Designing a nanobody against a Pcc1-like subunit

The surface this nanobody covers is mostly helical, a patch of leucine and isoleucine bordered by polar and positively charged side chains. It belongs to our target, the KEOPS complex Pcc1-like subunit from unclassified Candidatus Nanohaloarchaea. Every structure and every change in binding here is computed, not measured.

Target sequence: MKSEVKIETRQPESLKQILDQSLETSGPVKHRLTQNKESVTVNTETETLGQLRGCTDTVFRLATLSKKILER

Starting nanobody: QVQLVESGGGMVQPGGSLRLSCAASGFNFKDYDLSWVRRAPGKGPEWVSTILSRSGIKNYADSVKGRFTISRDNAKNTLYLQMNSLKPEDTALYYCAALSVSSDFEHWGQGTQVTVSS

A model of the two together, with the target as the first chain:
């Protein structure tokens, strides 16, 4: 099961750094982050749809926090 | 009136321990994701740790994993950071932050100073 979340940001390097540290990989859950010029893309892979839903929600919440930190 | 008030900072020798507290009022504390963020002298903000409101999932910066423990007590509206094995590079002003999952509201405290030196 896979999701892809693209997060637009003026600080892609810093956002990726925070997300790389804050997103856990455990057992079947894998995250892969790609930095672009004005965005970070998070690819999440899980075994079940329920896992994917929970992990993708965590991506949204941590990305929101990270953007708020970087805007201060 | 929304408030976040950090406490528990101070001066400590390397290898020592401190426990930070963040007392919250004026909002539905249990419905917020809570974080610690620090700012070292001459540097930008650095994320330290987050505890999610519903799942209770805890996440840590690589620089503090195994040494710091985040926790929350919803009955007391208080966020904690247990800091063990402190290093000079942990010296910073530590802020708590609360982020509403559903409405994008954010609240920040004023910070408590942690100084780790011989």
């Amino acid at each position: 099961m896979k999701s892809e979340v693209k997060i637009e940001t003026r600080q892609p390097e810093s956002l990726k750094q925070i997300l790389d540290q804050s997103l856990e990989t455990s057992g079947p859950v894998k995250h892969r982050l790609t930095q672009n010029k004005e965005s970070v893309t998070v690819n999440t892979e899980t075994e079940t749809l329920g896992q994917l839903r929970g992990c993708t929600d965590t991506v949204f919440r941590l990305a929101t926090l990270s953007k708020k930190i970087l805007e201060r | 009136q929304v408030q976040l008030v950090e406490s528990g900072g101070g001066m400590v020798q390397p290898g020592g321990s401190l426990r930070l507290s963040c007392a919250a009022s004026g909002f539905n504390f249990k419905d917020y994701d809570l974080s610690w963020v620090r700012r070292a002298p001459g540097k930008g903000p650095e994320w330290v740790s987050t505890i999610l409101s519903r799942s209770g999932i805890k996440n840590y910066a690589d620089s503090v994993k195994g040494r710091f423990t985040i926790s929350r007590d919803n009955a007391k509206n208080t966020l904690y950071l247990q800091m063990n094995s402190l290093k000079p590079e942990d010296t910073a002003l530590y802020y708590c932050a609360a982020l509403s999952v559903s409405s994008d509201f954010e609240h920040w405290g004023q910070g408590t100073q942690v100084t780790v030196s011989s």

Numbering runs sequentially along each chain, without an antibody scheme. At the start, binder D33, L52, S53 and V101 surround target R61, while binder L99 and E106 meet target K68. Framework residues V37, P45, W47 and W108 gather around target I69. Each variant is made from the best design so far, called the reference, and compared with it.

Problem. What's the verdict on L99D, in the binder's CDR3 loop?

Solution. Unfavourable, with far weaker predicted binding. Leucine rests against target T64, L65 and K68, whereas the aspartate variant cannot be placed reliably. Burying a charge on this largely nonpolar patch is probably costly.

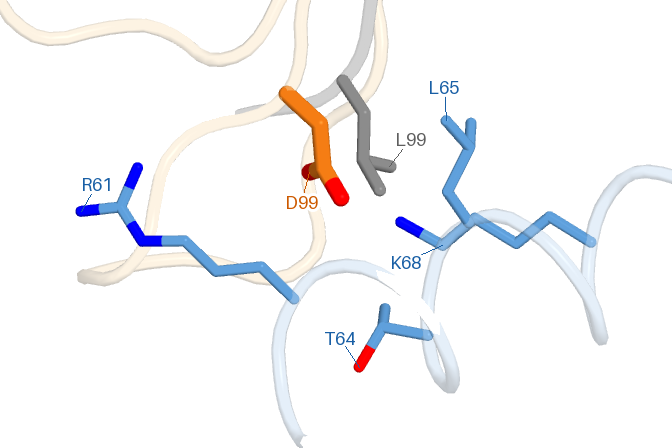
L99D beside target R61, T64, L65 and K68, with the old side chain gray, the new one orange and target residues blue. Only one of the repeated predictions is pictured each time, with dashes for its possible hydrogen bonds; the discussion ignores those that don't recur across predictions.

Problem. Is D33Y, in CDR1, worth pursuing for binding?

Solution. No, it is predicted to bind worse. The salt bridge to target R61 becomes a hydrogen bond. Binder S53 and N59 also lose hydrogen bonds and S35 leaves target L65, so the cost may be spread across the interface.

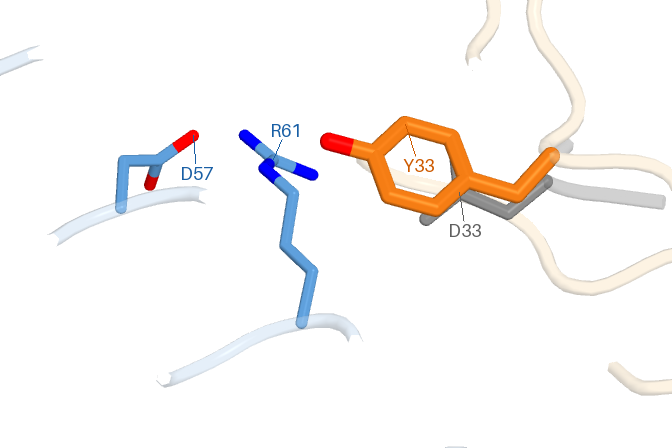
D33Y with target D57 and R61.

Problem. How does L52Y, in CDR2, bind compared with the reference?

Solution. Far more weakly, by prediction. Leucine lies against target R61, and with tyrosine no dependable pose emerges. The ring may be too bulky for this spot.

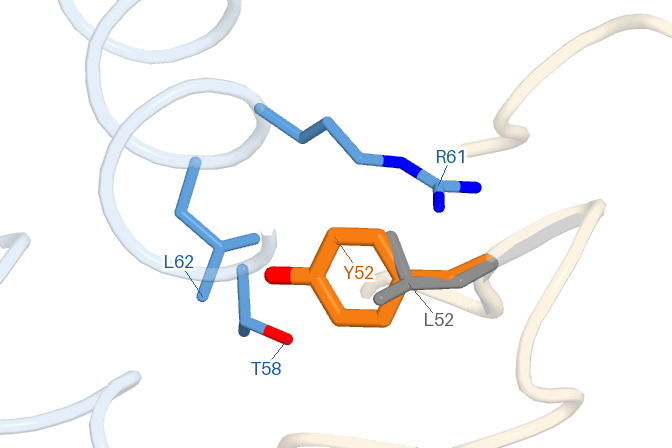
L52Y laid onto the reference pose, with target T58, R61 and L62.

Problem. Verdict on S103E, in CDR3?

Solution. Neutral, as computed. Neither side chain touches the target steadily, which may be why. Binder R39 comes near the like-charged target R72 without evident cost, and the reference stays.

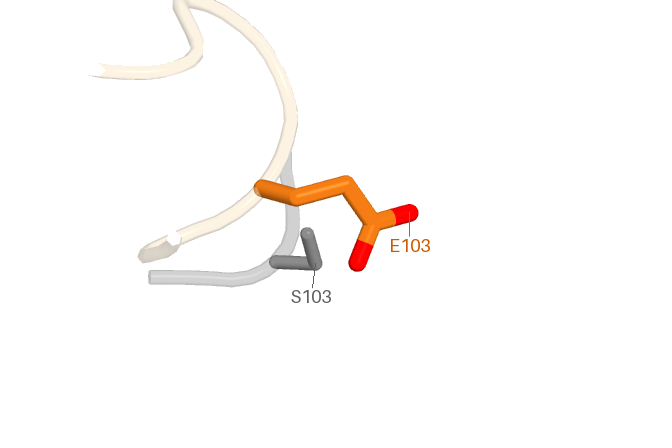
S103E, with no target residue near enough to draw.

Problem. What's the verdict on L52S?

Solution. Unfavourable: modelled binding is far weaker. Serine replaces the leucine that meets target R61, and the complex becomes uncertain. Since a larger and a smaller residue both fail, leucine's size and nonpolar character seem to matter.

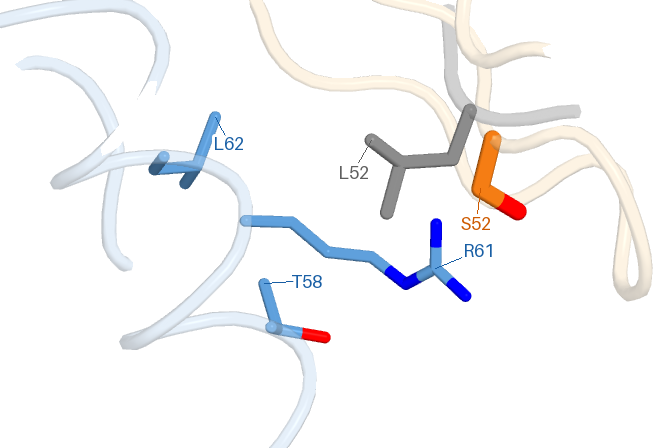
L52S with target T58, R61 and L62.

Problem. Is D33W worth pursuing?

Solution. Not for binding, which is predicted to be about unchanged. Tryptophan trades the salt bridge with target R61 for contact with target L62 and L65. The binder shifts, gaining CDR2 contacts while its V37 and P45 leave target I69. Gains and losses appear to cancel, and aspartate stays.

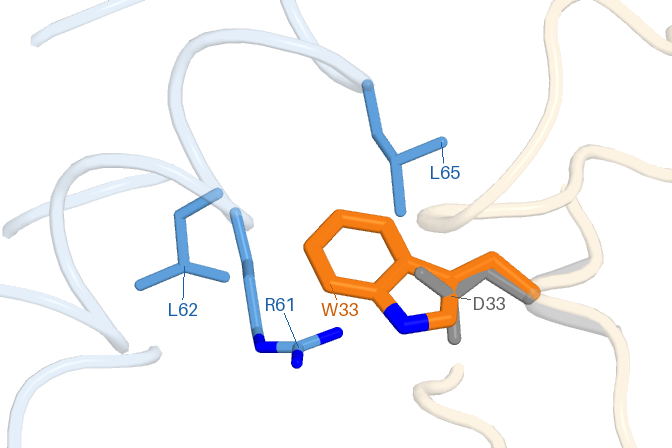
D33W with target R61, L62 and L65, the old binder laid onto the new pose.

Problem. How does E106D, in CDR3, compare with the reference?

Solution. It is predicted to bind far more tightly, and becomes the reference. Both acids lie against target K68 and form a salt bridge with it, but aspartate is one carbon shorter. Binder W108 now reaches that lysine too, while T50 loses target L62 and S53 loses its hydrogen bond to target R61. The shorter acid may allow a snugger fit, though the contacts hardly explain so large a gain.

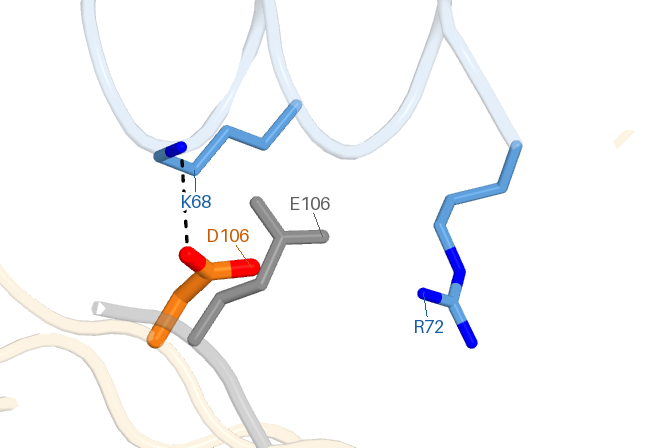
E106D with target K68 and R72.

Problem. Verdict on L99E?

Solution. Highly detrimental, by prediction. Leucine's contacts with target T64, L65 and K68 give way to an unresolved pose. The longer acid fails as aspartate does, suggesting that charge is the trouble rather than reach.

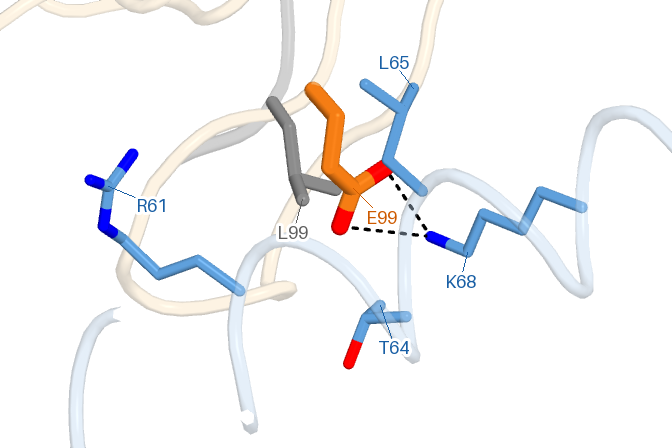
L99E with target R61, T64, L65 and K68.

Problem. What's the verdict on N59L, in CDR2?

Solution. Unfavourable, with weaker computed binding. Leucine touches target Q21 and S22 but cannot make asparagine's hydrogen bond to the S22 backbone. The binder shifts, gaining backbone hydrogen bonds to target Q17 and Q21 but breaking the salt bridge from its D33 to target R61. Asparagine may help hold the binder in register.

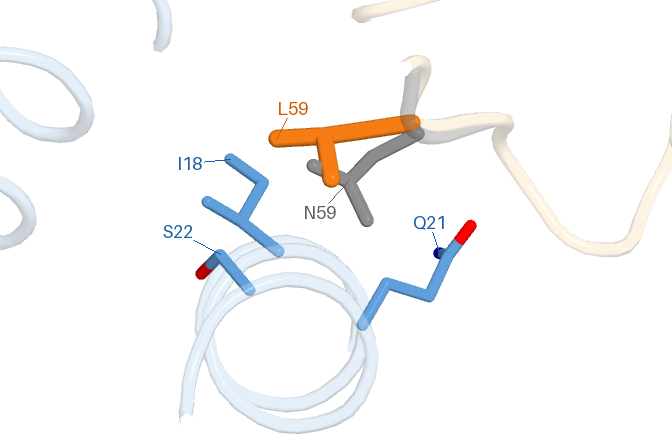
N59L with target I18, Q21 and S22, the old binder laid onto the new pose.

Problem. Is the D106R variant worth pursuing?

Solution. No, it is expected to bind far worse. A positive side chain replaces the acid paired with target K68, and no trustworthy complex results. Repulsion from that lysine is the likely cause.

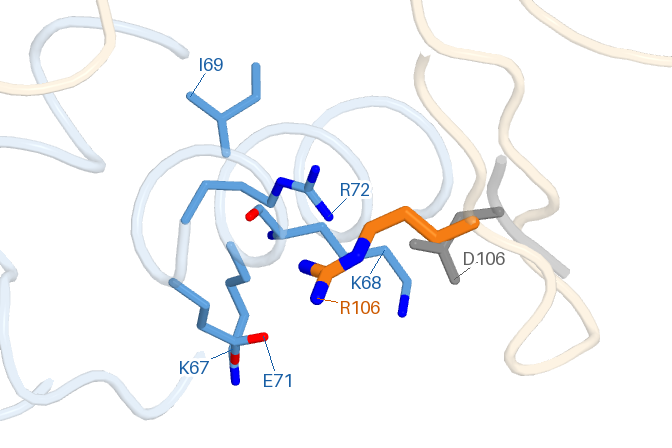
D106R laid onto the reference pose, with target K67, K68, I69, E71 and R72.

Problem. How does S103E compare with the reference, now that both carry D106?

Solution. It binds more weakly in the model. In this reference the serine touches target T64, while glutamate finds no lasting partner. That loss may outweigh the hydrogen bond binder S53 regains with target R61. A mutation that is neutral in one background can be costly in another.

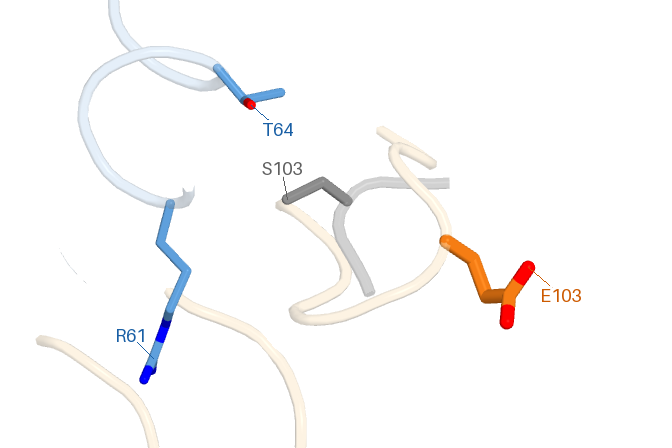
S103E with target R61 and T64.

Problem. Verdict on D33Y in the D106 background?

Solution. Strongly detrimental to predicted binding. Tyrosine gives up the salt bridge with target R61 and settles on target L65. The pose moves, adding CDR2 contacts but separating binder S35, V37 and R39 from target L65, I69 and R72, respectively. Tyrosine perhaps repays the lost bridge less well than the larger tryptophan.

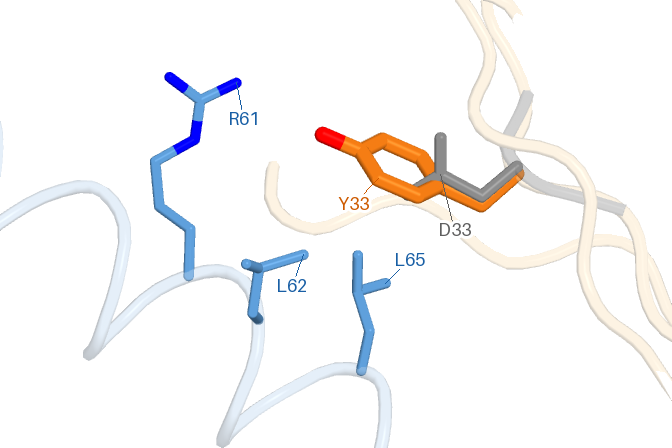
D33Y with target R61, L62 and L65, the old binder laid onto the new pose.

Problem. What's the verdict on V101L, in CDR3?

Solution. Unfavourable: predicted binding weakens. Valine sits against target R61, but leucine only grazes it, although binder T50 and S53 gain contacts. Valine's compact, branched shape seems the better fit.

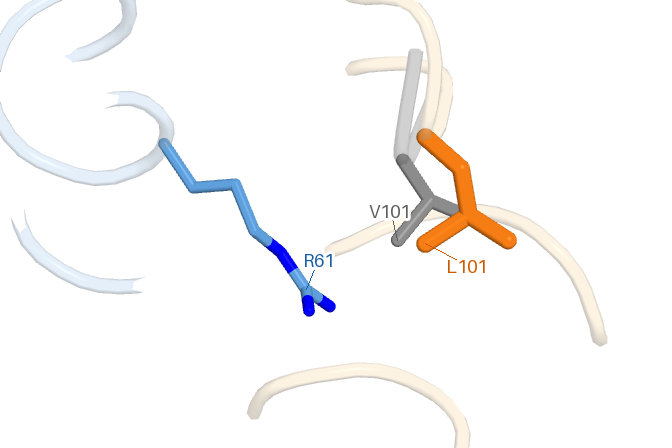
V101L with target R61.

Problem. Is D106M worth pursuing for binding?

Solution. No, modelled binding is worse. Methionine touches target L65 and K68 but cannot form the salt bridge. Binder L99 and W108 also lose that lysine, and R39 swaps its hydrogen bond to the backbone of target R72 for a close approach of like charges. An acid at 106 apparently organizes this whole corner.

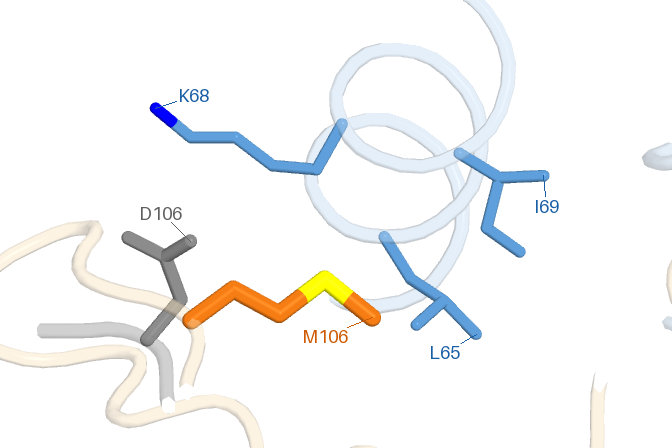
D106M with target L65, K68 and I69.

Problem. How does L99F bind compared with the reference?

Solution. More tightly, by prediction, so it becomes the reference. Phenylalanine keeps target L65 and K68 and exchanges T64 for I69. Binder S53 and D104 gain backbone hydrogen bonds to target R61 and K68, respectively, while binder S35, S103 and W108 each lose a contact. The ring plausibly covers the nonpolar patch better.

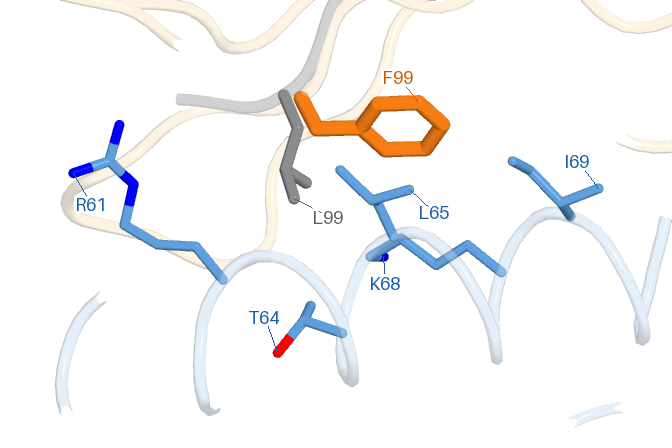
L99F with target R61, T64, L65, K68 and I69.

Problem. Verdict on F99Y?

Solution. Detrimental, with far weaker predicted binding. The ring keeps target L65 and K68 but leaves I69 for T64. Binder D104 loses its backbone hydrogen bond to target K68, though binder T50 and S53 gain contacts. Like the acids tried here, the added hydroxyl is probably too polar for this site.

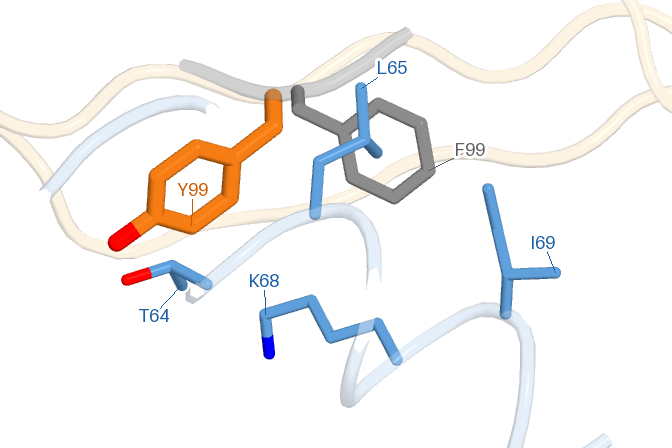
F99Y with target T64, L65, K68 and I69.

The best design overall carries E106D and L99F. Its interface is modelled with confidence, and it is predicted to bind far better than the starting nanobody.

Final sequence: QVQLVESGGGMVQPGGSLRLSCAASGFNFKDYDLSWVRRAPGKGPEWVSTILSRSGIKNYADSVKGRFTISRDNAKNTLYLQMNSLKPEDTALYYCAAFSVSSDFDHWGQGTQVTVSS

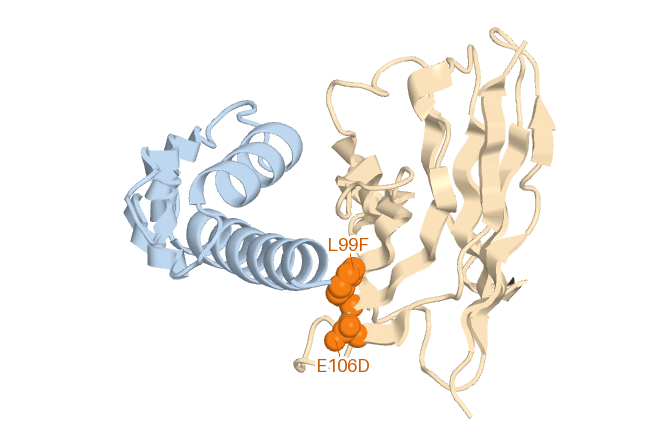
The final complex, with the target pale blue, the binder pale orange and the mutated side chains F99 and D106 as orange spheres.

So what does this target want from a binder? The predictions favour a nonpolar side chain at binder position 99, best of all phenylalanine among those tried, against target L65, K68 and I69. They also favour a short acid at 106, paired with target K68. Around these, binder V37, P45, W47 and W108 cover target I69, though no mutation tests them.

At target R61, the predictions favour a compact valine at binder 101 and aspartate at 33, where tryptophan does about as well in the starting background through a shifted pose. They favour keeping binder N59, which hydrogen bonds to the backbone of target S22, and binder L52, which tolerates neither replacement even though it is not among the final contacts.

The choices to avoid, by these predictions, are acids or a hydroxyl at binder 99, a positive or uncharged residue at 106, tyrosine at 33, and glutamate at 103 alongside D106. Despite the target's positive border, negative charge appears to help only where it is placed to pair with a particular side chain.